# A nanobody against a Vibrio histidine phosphatase

Our target was a histidine phosphatase family protein from Vibrio.

Target sequence: MSRRIFILRHGETLFNSQRKLQGHCDSPLTELGVSQARSVGATLKSFLTPGKFDIYVSPLGRAIQTAQLICDEINVSYDALISEPRIKEYSLGDWEEHHITDLIEQTPELFEQRDWFIHAPNGESYNDVTQRLTDWLDDLPNDECDVVVISHGLTGLTLRGMLTAQAYDDIWQQTIPQDAFFIAQDGQLERVNCVLDEVES

Starting nanobody: EVQLVESGGGLVQPGGSLRLSCAASGYTLIFDGSGWYRQAPGKGREFVAAISSRGKPSYADSVKGRFTISRDNSKNTVYLQMNSLRAEDTAVYYCAALDYGPGFTNYWGQGTQVTVSS

The two are predicted to dock like this:
């Protein structure tokens, strides 16, 4: 059996709740985002064997904040987090910080395409991101440790597509949940929904 | 779940008018925008008109001045008023709603046929 790759998105951010594009621009987690991160961590814990996994995290603040909350849930030191710039979100260039509604008004003909937002001027292309993800995957240690990836919506959906050999158009039909994670193994993908059992009413 | 149902299509003579409606149900989804697209036989789907969450309309050049998109939030419905119809407007018209949240999907109706023929 090949190693398992756990693909996680950061919790909801302020810009997510405002429907604003982020890319390399950052915003903090919302209260919901914090709850999501904790729920993901609590769910993830039962899948991991101590000493048998590595955690890679995007250096963007929202991913780091999410990773620290997950570390708290799985009882892992923050020092164990491996900062990995190659799993950052797509750069969305000139469209970063813009409200999605404004972009729809400017370029409405693009919205038949699910991938329209990676066409941002001065942003990263699909090939740019698949290249850096390939380089990262090639650099992974040759061991049996599971890999936890704390990344972003578009990068995560791209990584899922690469690891399961999805056709380009199928990649963009995937969801980007913040209350679930995915396990890629042997070219197969499993979704794990995260339960908010730790949230007291 | 969001379901989109188009109505109002049909057969009309050149120069005539039709009004398309798209009723949404399961409207717990926040729409980033909605609009109308069309697909003629043997062609790809093309943009016709969109209306933003703020109510600002946008149009393809080929329909500008002839078509009007509008939205009635109380009825959860988007409309396309089509005037001065031409043979090249013949197509299946699809309503779409856009969601770029965690569900990360577009919702499409099943389409309604518009035929402009003498």
């Amino acid at each position: 059996m090949s190693r398992r790759i756990f693909i996680l998105r950061h919790g909801e951010t302020l810009f997510n709740s405002q429907r604003k594009l982020q890319g390399h621009c950052d915003s903090p987690l919302t209260e919901l985002g914090v709850s999501q991160a904790r729920s993901v961590g609590a769910t993830l814990k039962s899948f991991l064997t101590p000493g048998k996994f590595d955690i890679y995290v995007s250096p963007l603040g929202r991913a780091i904040q999410t990773a620290q909350l997950i570390c708290d849930e799985i009882n892992v030191s923050y020092d164990a987090l491996i900062s990995e710039p190659r799993i950052k979100e797509y750069s969305l260039g000139d469209w970063e910080e813009h409200h999605i509604t404004d972009l729809i008004e400017q370029t409405p003909e693009l919205f038949e395409q699910r991938d329209w937002f990676i066409h941002a001027p001065n942003g990263e292309s699909y090939n740019d991101v698949t290249q850096r993800l390939t380089d990262w995957l090639d650099d992974l240690p040759n061991d049996e440790c599971d890999v936890v990836v704390i990344s972003h919506g578009l990068t995560g959906l791209t990584l899922r597509g690469m690891l399961t050999a999805q056709a380009y158009d199928d990649i963009w039909q995937q969801t980007i949940p913040q209350d679930a994670f995915f396990i890629a193994q042997d070219g197969q993908l499993e979704r794990v929904n995260c339960v908010l059992d730790e949230v007291e009413s | 779940e969001v379901q989109l149902v188009e109505s109002g299509g049909g057969l009309v003579q050149p120069g005539g008018s039709l009004r398309l409606s798209c009723a949404a149900s399961g409207y717990t989804l926040i729409f980033d925008g909605s609009g109308w697209y069309r697909q003629a036989p043997g062609k790809g789907r093309e943009f016709v008109a969109a209306i933003s969450s703020r109510g600002k309309p946008s149009y393809a050049d080929s329909v500008k001045g002839r078509f009007t998109i509008s939205r009635d939030n109380s009825k959860n419905t988007v409309y396309l008023q089509m005037n001065s119809l031409r043979a090249e407007d013949t197509a299946v018209y699809y309503c779409a709603a856009l969601d770029y949240g965690p569900g990360f999907t577009n919702y499409w109706g099943q389409g309604t046929q518009v035929t402009v023929s003498s």

The site included a largely helical stretch from Ile100 to Glu112, rich in acidic and hydrophobic side chains, and loops carrying Arg19, Trp116, Phe117 and Ile176. Numbering ran sequentially along each chain, with no antibody scheme. Structures and outcomes alike were computed, and nothing was measured in a lab. Each mutant was built on and compared with the current lead, initially the starting nanobody.

## The helical face and neighboring loops

We began with G33M/S53L/L98I, which appeared neutral for predicted binding. Binder Met33 settled against target Ile104, and Ile98 kept the contact with target Phe111, but Leu53 lacked the hydroxyl to hydrogen-bond with target Thr101. Gains and losses may have cancelled, and the changes were not kept.

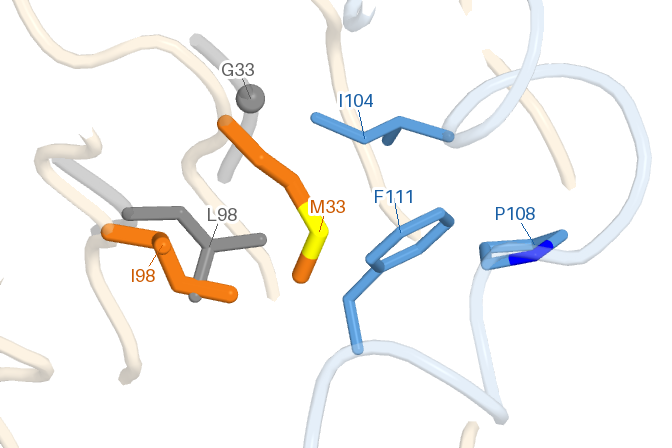
L98I and G33M near target Ile104, Pro108 and Phe111, with old side chains gray, new ones orange and target residues blue. In every panel, a dashed line is a polar contact in that particular model; the text follows the consensus of the predictions, so the two can differ.

For Y100S/F104M/T105Y, predicted affinity declined steeply from the current lead. Binder Tyr100 had rested against target Ile100, Trp116 and Phe117, while Phe104 had reached a patch including target Phe117, Leu154 and Ile176. The mutant could not be placed reliably, plausibly because both rings were gone from this hydrophobic surface.

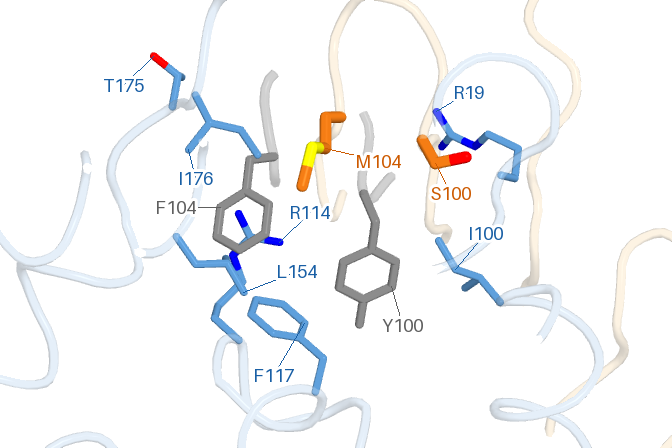
F104M and Y100S, laid onto the earlier pose, near target Ile100, Phe117, Leu154 and Ile176.

Introducing S52D/G101E/P102V greatly lowered modelled affinity, and no convincing complex emerged. Binder Ser52 had hydrogen-bonded to target Glu105, so an aspartate there might have been repelled. Replacing the flexible glycine and rigid proline could also have reshaped CDR3, whose backbone had bonded to target Ile176.

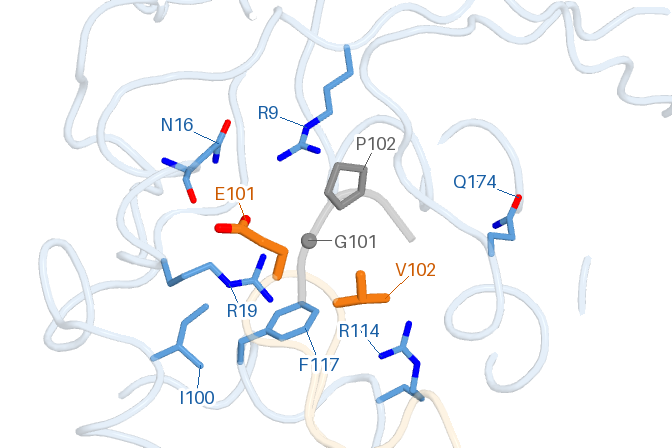
G101E and P102V, superimposed on the earlier pose, near target Arg9, Asn16 and Arg19.

The thing to know about Y100W/F104M/T105N/N106G was that it severely weakened the predicted interaction. Binder Tyr100, Phe104 and Asn106 had made hydrogen bonds to target Trp116, Arg114 and Phe111, respectively, besides their packing. With the binding geometry now uncertain, no single change could be blamed.

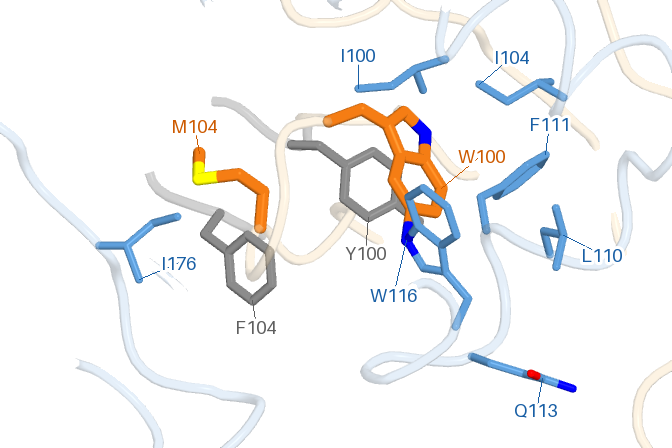
Y100W and F104M beside target Ile100, Phe111, Trp116 and Ile176.

In the calculations, D32S/S52Y/S53N/F104Q appeared to compromise binding badly, leaving no dependable pose. Serine removed the charge with which binder Asp32 had paired with target Arg19, and glutamine put a polar amide where binder Phe104 had met hydrophobic residues. Either could have been costly.

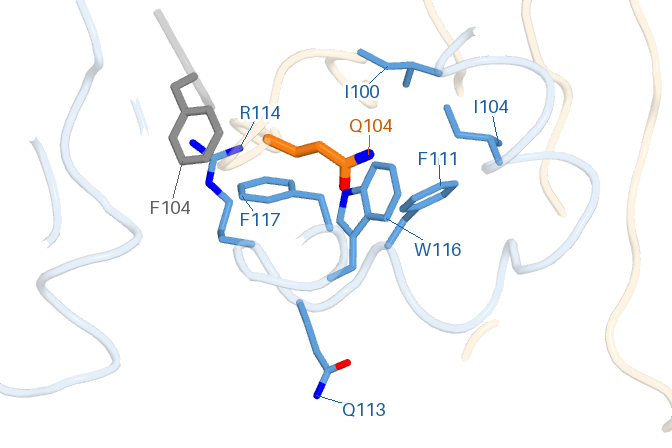
F104Q, laid onto the earlier pose, near target Arg114, Trp116 and Phe117.

## CDR2 and CDR3 along the helical face

With S52T/S58V/N106Q, predicted affinity improved, and this mutant became the current lead. Binder Thr52 kept the hydrogen bond to target Glu105 and added contact with Ile104. Binder Val58 traded a hydrogen bond for packing against Glu105, while Gln106 still bonded to the backbone of target Phe111. A little extra nonpolar bulk may have suited the helical face.

CDR3 also resettled. Binder Tyr100 lost its hydrogen bond to target Trp116 but met Arg19, and the backbone of binder Pro102 now bonded to target Arg9 instead of Ile176.

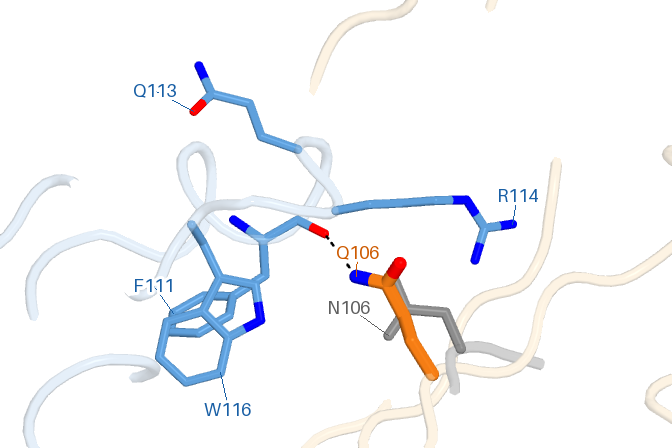
N106Q beside target Phe111, Gln113, Arg114 and Trp116.

Putting R54G/L98W/P102D/F104H into that binder lowered its expected affinity. Removing binder Arg54 erased its salt bridges to target Asp102 and Glu105, although binder Lys56 picked up the latter. Binder Asp102 lost the backbone bond to target Arg9, and His104 retained only target Phe117. A new hydrogen bond from binder Trp98 to the backbone of target Phe111 apparently could not compensate.

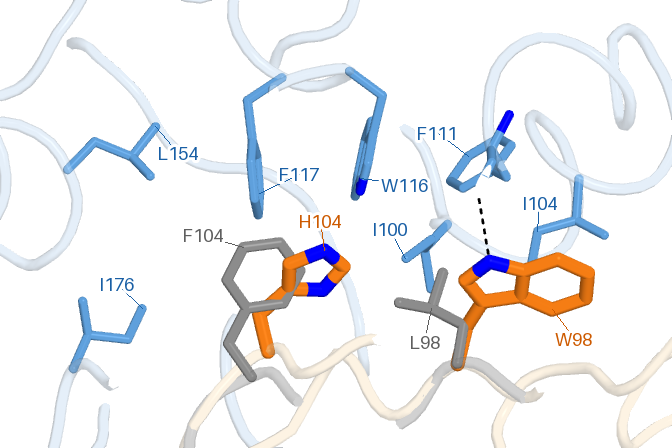
F104H and L98W among target Ile104, Phe111, Trp116 and Phe117.

D32T/D99E/P102S greatly weakened the modelled interaction, and the nanobody found no clear placement. Binder Asp32 and Asp99 had both formed salt bridges with target Arg19. Neutralizing one and lengthening the other may have disturbed that arrangement, though the changes could not be separated.

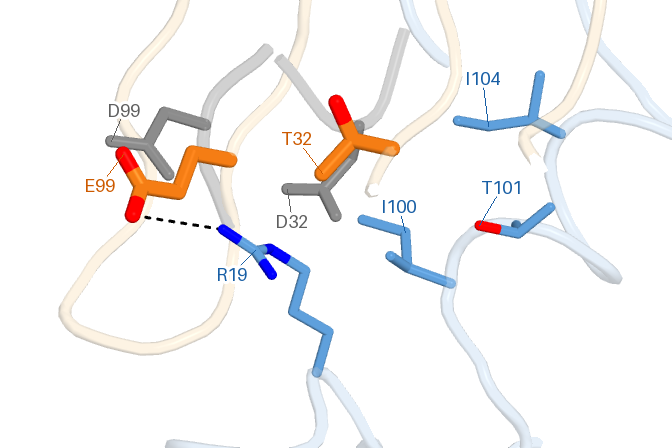
D32T and D99E near target Arg19, Ile100 and Thr101.

As computed, L98Y/Y100W/F104L appeared to compromise binding. Binder Trp100 spread onto target Ile104, Phe111 and Phe117 but gave up Arg19 and Leu21. Binder Tyr98 lost target Ile100 and Ile104, and Leu104 lost target Trp116. The whole pose moved, suggesting that the larger rings did not fit the earlier arrangement.

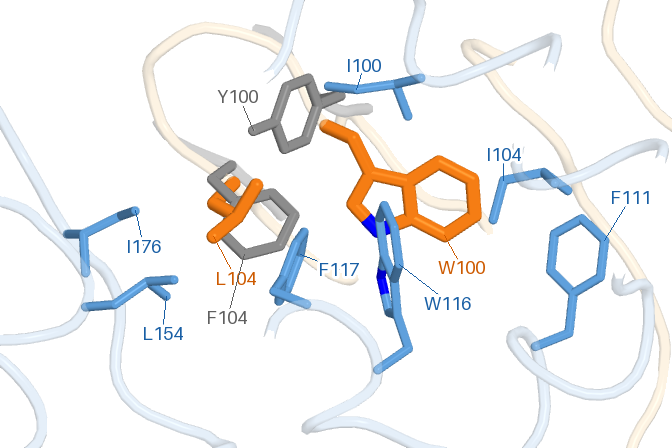
Y100W and F104L among target Ile100, Phe111, Trp116, Phe117 and Ile176.

## The charged patches and the loops around CDR3

For R54D/K56R/P102S/F104I, predicted affinity rose, making this the current lead. Binder Arg56 took over from Arg54, forming salt bridges with target Asp102 and Glu105 and a hydrogen bond with Thr101, while binder Thr52 let go of Glu105. The positive charge facing this acidic patch had simply moved along CDR2.

Binder Ser102 kept the backbone bond to target Arg9 and added hydrogen bonds to Glu12 and Gln178, a plausible source of the gain. Serine had also appeared in D32T/D99E/P102S, which suggested that its companions had caused that decline. Binder Ile104, though smaller than phenylalanine, still lay against target Phe117 and Ile176.

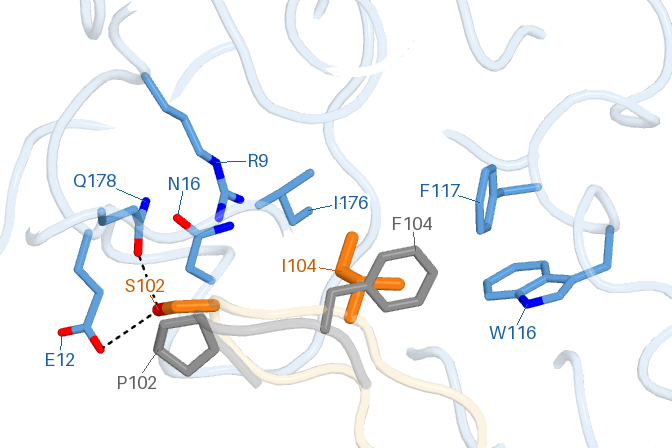
P102S and F104I with target Arg9, Glu12, Phe117, Ile176 and Gln178.

Introducing D32N/S53H/Y100V/I104G sharply lowered computed affinity and left the complex unresolved. Asparagine kept the shape of binder Asp32 without its charge. Valine probably could not span target Arg19, Leu21, Ile100 and Trp116 as binder Tyr100 had, and glycine offered target Phe117 no side chain.

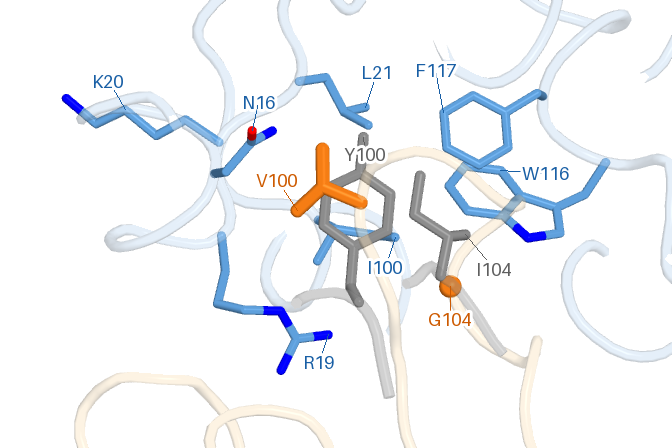
Y100V and I104G near target Arg19, Leu21, Ile100, Trp116 and Phe117.

The point about T52H/D99Y/Y100N/I104V was that it drastically weakened the predicted interaction. No trustworthy pose remained to explain why. The binder's Tyr100 ring was again gone, and a bulkier histidine may have crowded the place where binder Thr52 had met target Thr101 and Ile104.

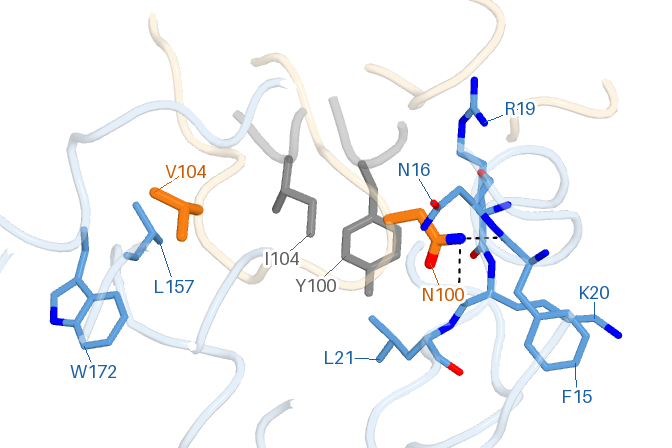
Y100N and I104V near target Asn16, Arg19, Leu21 and Trp172.

In the prediction, D32E/G33A/S102D appeared to compromise binding severely. Binder Glu32 still paired with target Arg19 but lost Ile100, while Ala33 gained contact with target Ile104. Binder Asp102 lost the bonds to target Arg9, Glu12 and Gln178. Repulsion from Glu12 would fit both mutants that put aspartate here.

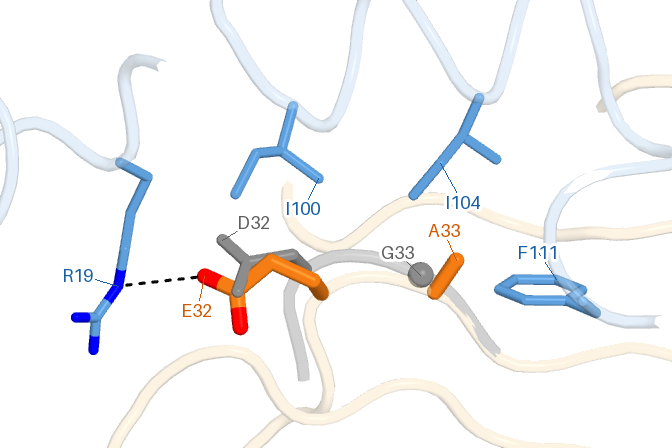
D32E and G33A beside target Arg19, Ile100 and Ile104.

With S34T/P57T/D99E/T105R, modelled affinity improved, and these changes joined the current lead. Binder Arg105 reached target Thr175, where the shorter threonine had made no lasting contact. Binder Glu99 gave up the salt bridge to target Arg19, but the backbone of binder Tyr100 gained a hydrogen bond to that arginine. Binder Thr34 and Thr57 had no consistent target partners, so contacts did not explain any part they played.

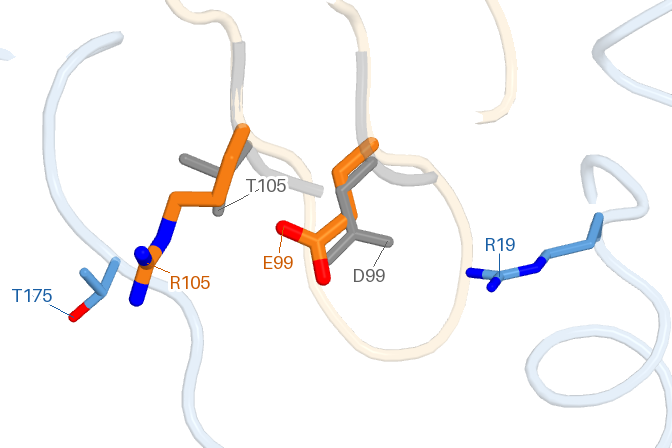
D99E and T105R with target Arg19 and Thr175.

Introducing D32F/G33D/R56N/S102Y greatly lowered predicted affinity, with no credible placement on the target. It removed the binder charges facing both target Arg19 and the acidic pair, Asp102 and Glu105. Tyrosine may also have been too large for the polar niche that binder Ser102 had occupied.

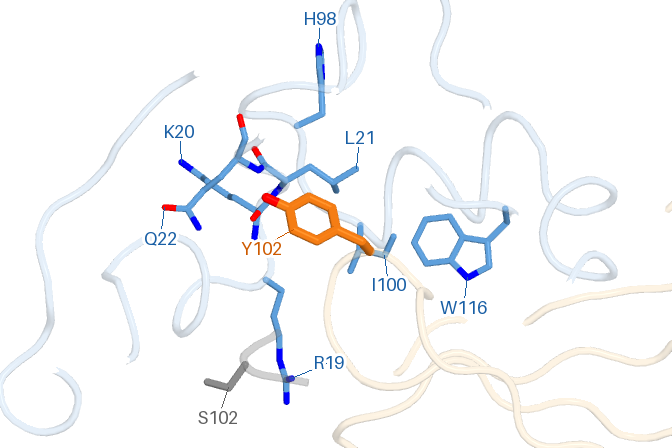
S102Y, laid onto the earlier pose, near target Arg19, Leu21, Gln22 and His98.

## The interface as a whole

The best design carried S34T/S52T/R54D/K56R/P57T/S58V/D99E/P102S/F104I/T105R/N106Q. It was predicted to bind far better than the starting nanobody, with a confidently modelled interface.

Final sequence: EVQLVESGGGLVQPGGSLRLSCAASGYTLIFDGTGWYRQAPGKGREFVAAITSDGRTVYADSVKGRFTISRDNSKNTVYLQMNSLRAEDTAVYYCAALEYGSGIRQYWGQGTQVTVSS

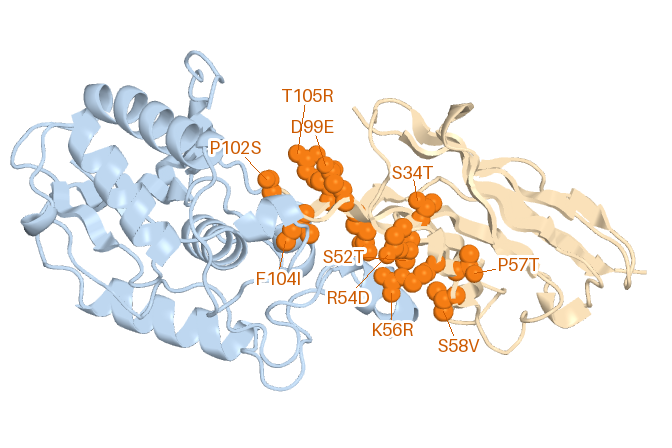
The final complex, with the target pale blue, the binder pale orange and side chains that differ from the start as orange spheres.

So what did this target want? Changes always came in groups, so each preference remained an inference. The predictions favored binder Asp32 against target Arg19, and binder Tyr100 across target Arg19, Leu21, Ile100 and Trp116. Every mutant that altered either fared worse, even with glutamate or tryptophan as the substitute. The salt bridge from binder position 99 appeared dispensable.

Along the helical face, they favored a CDR2 arginine, at 54 or 56, facing target Asp102 and Glu105. Modestly sized binder residues Thr52, Val58 and Leu98 supplied packing, supported by framework Tyr37 and Phe47, while Gln106 bonded to the target backbone.

Elsewhere in CDR3, they favored a small hydrogen-bonding serine at 102, a substantial hydrophobic residue at 104, either isoleucine or phenylalanine, against target Phe117 and Ile176, and possibly a long arginine at 105. They disfavored designs that put acid or bulk at binder 102, made 104 tiny or polar, or stripped away the charges that complemented the target's own.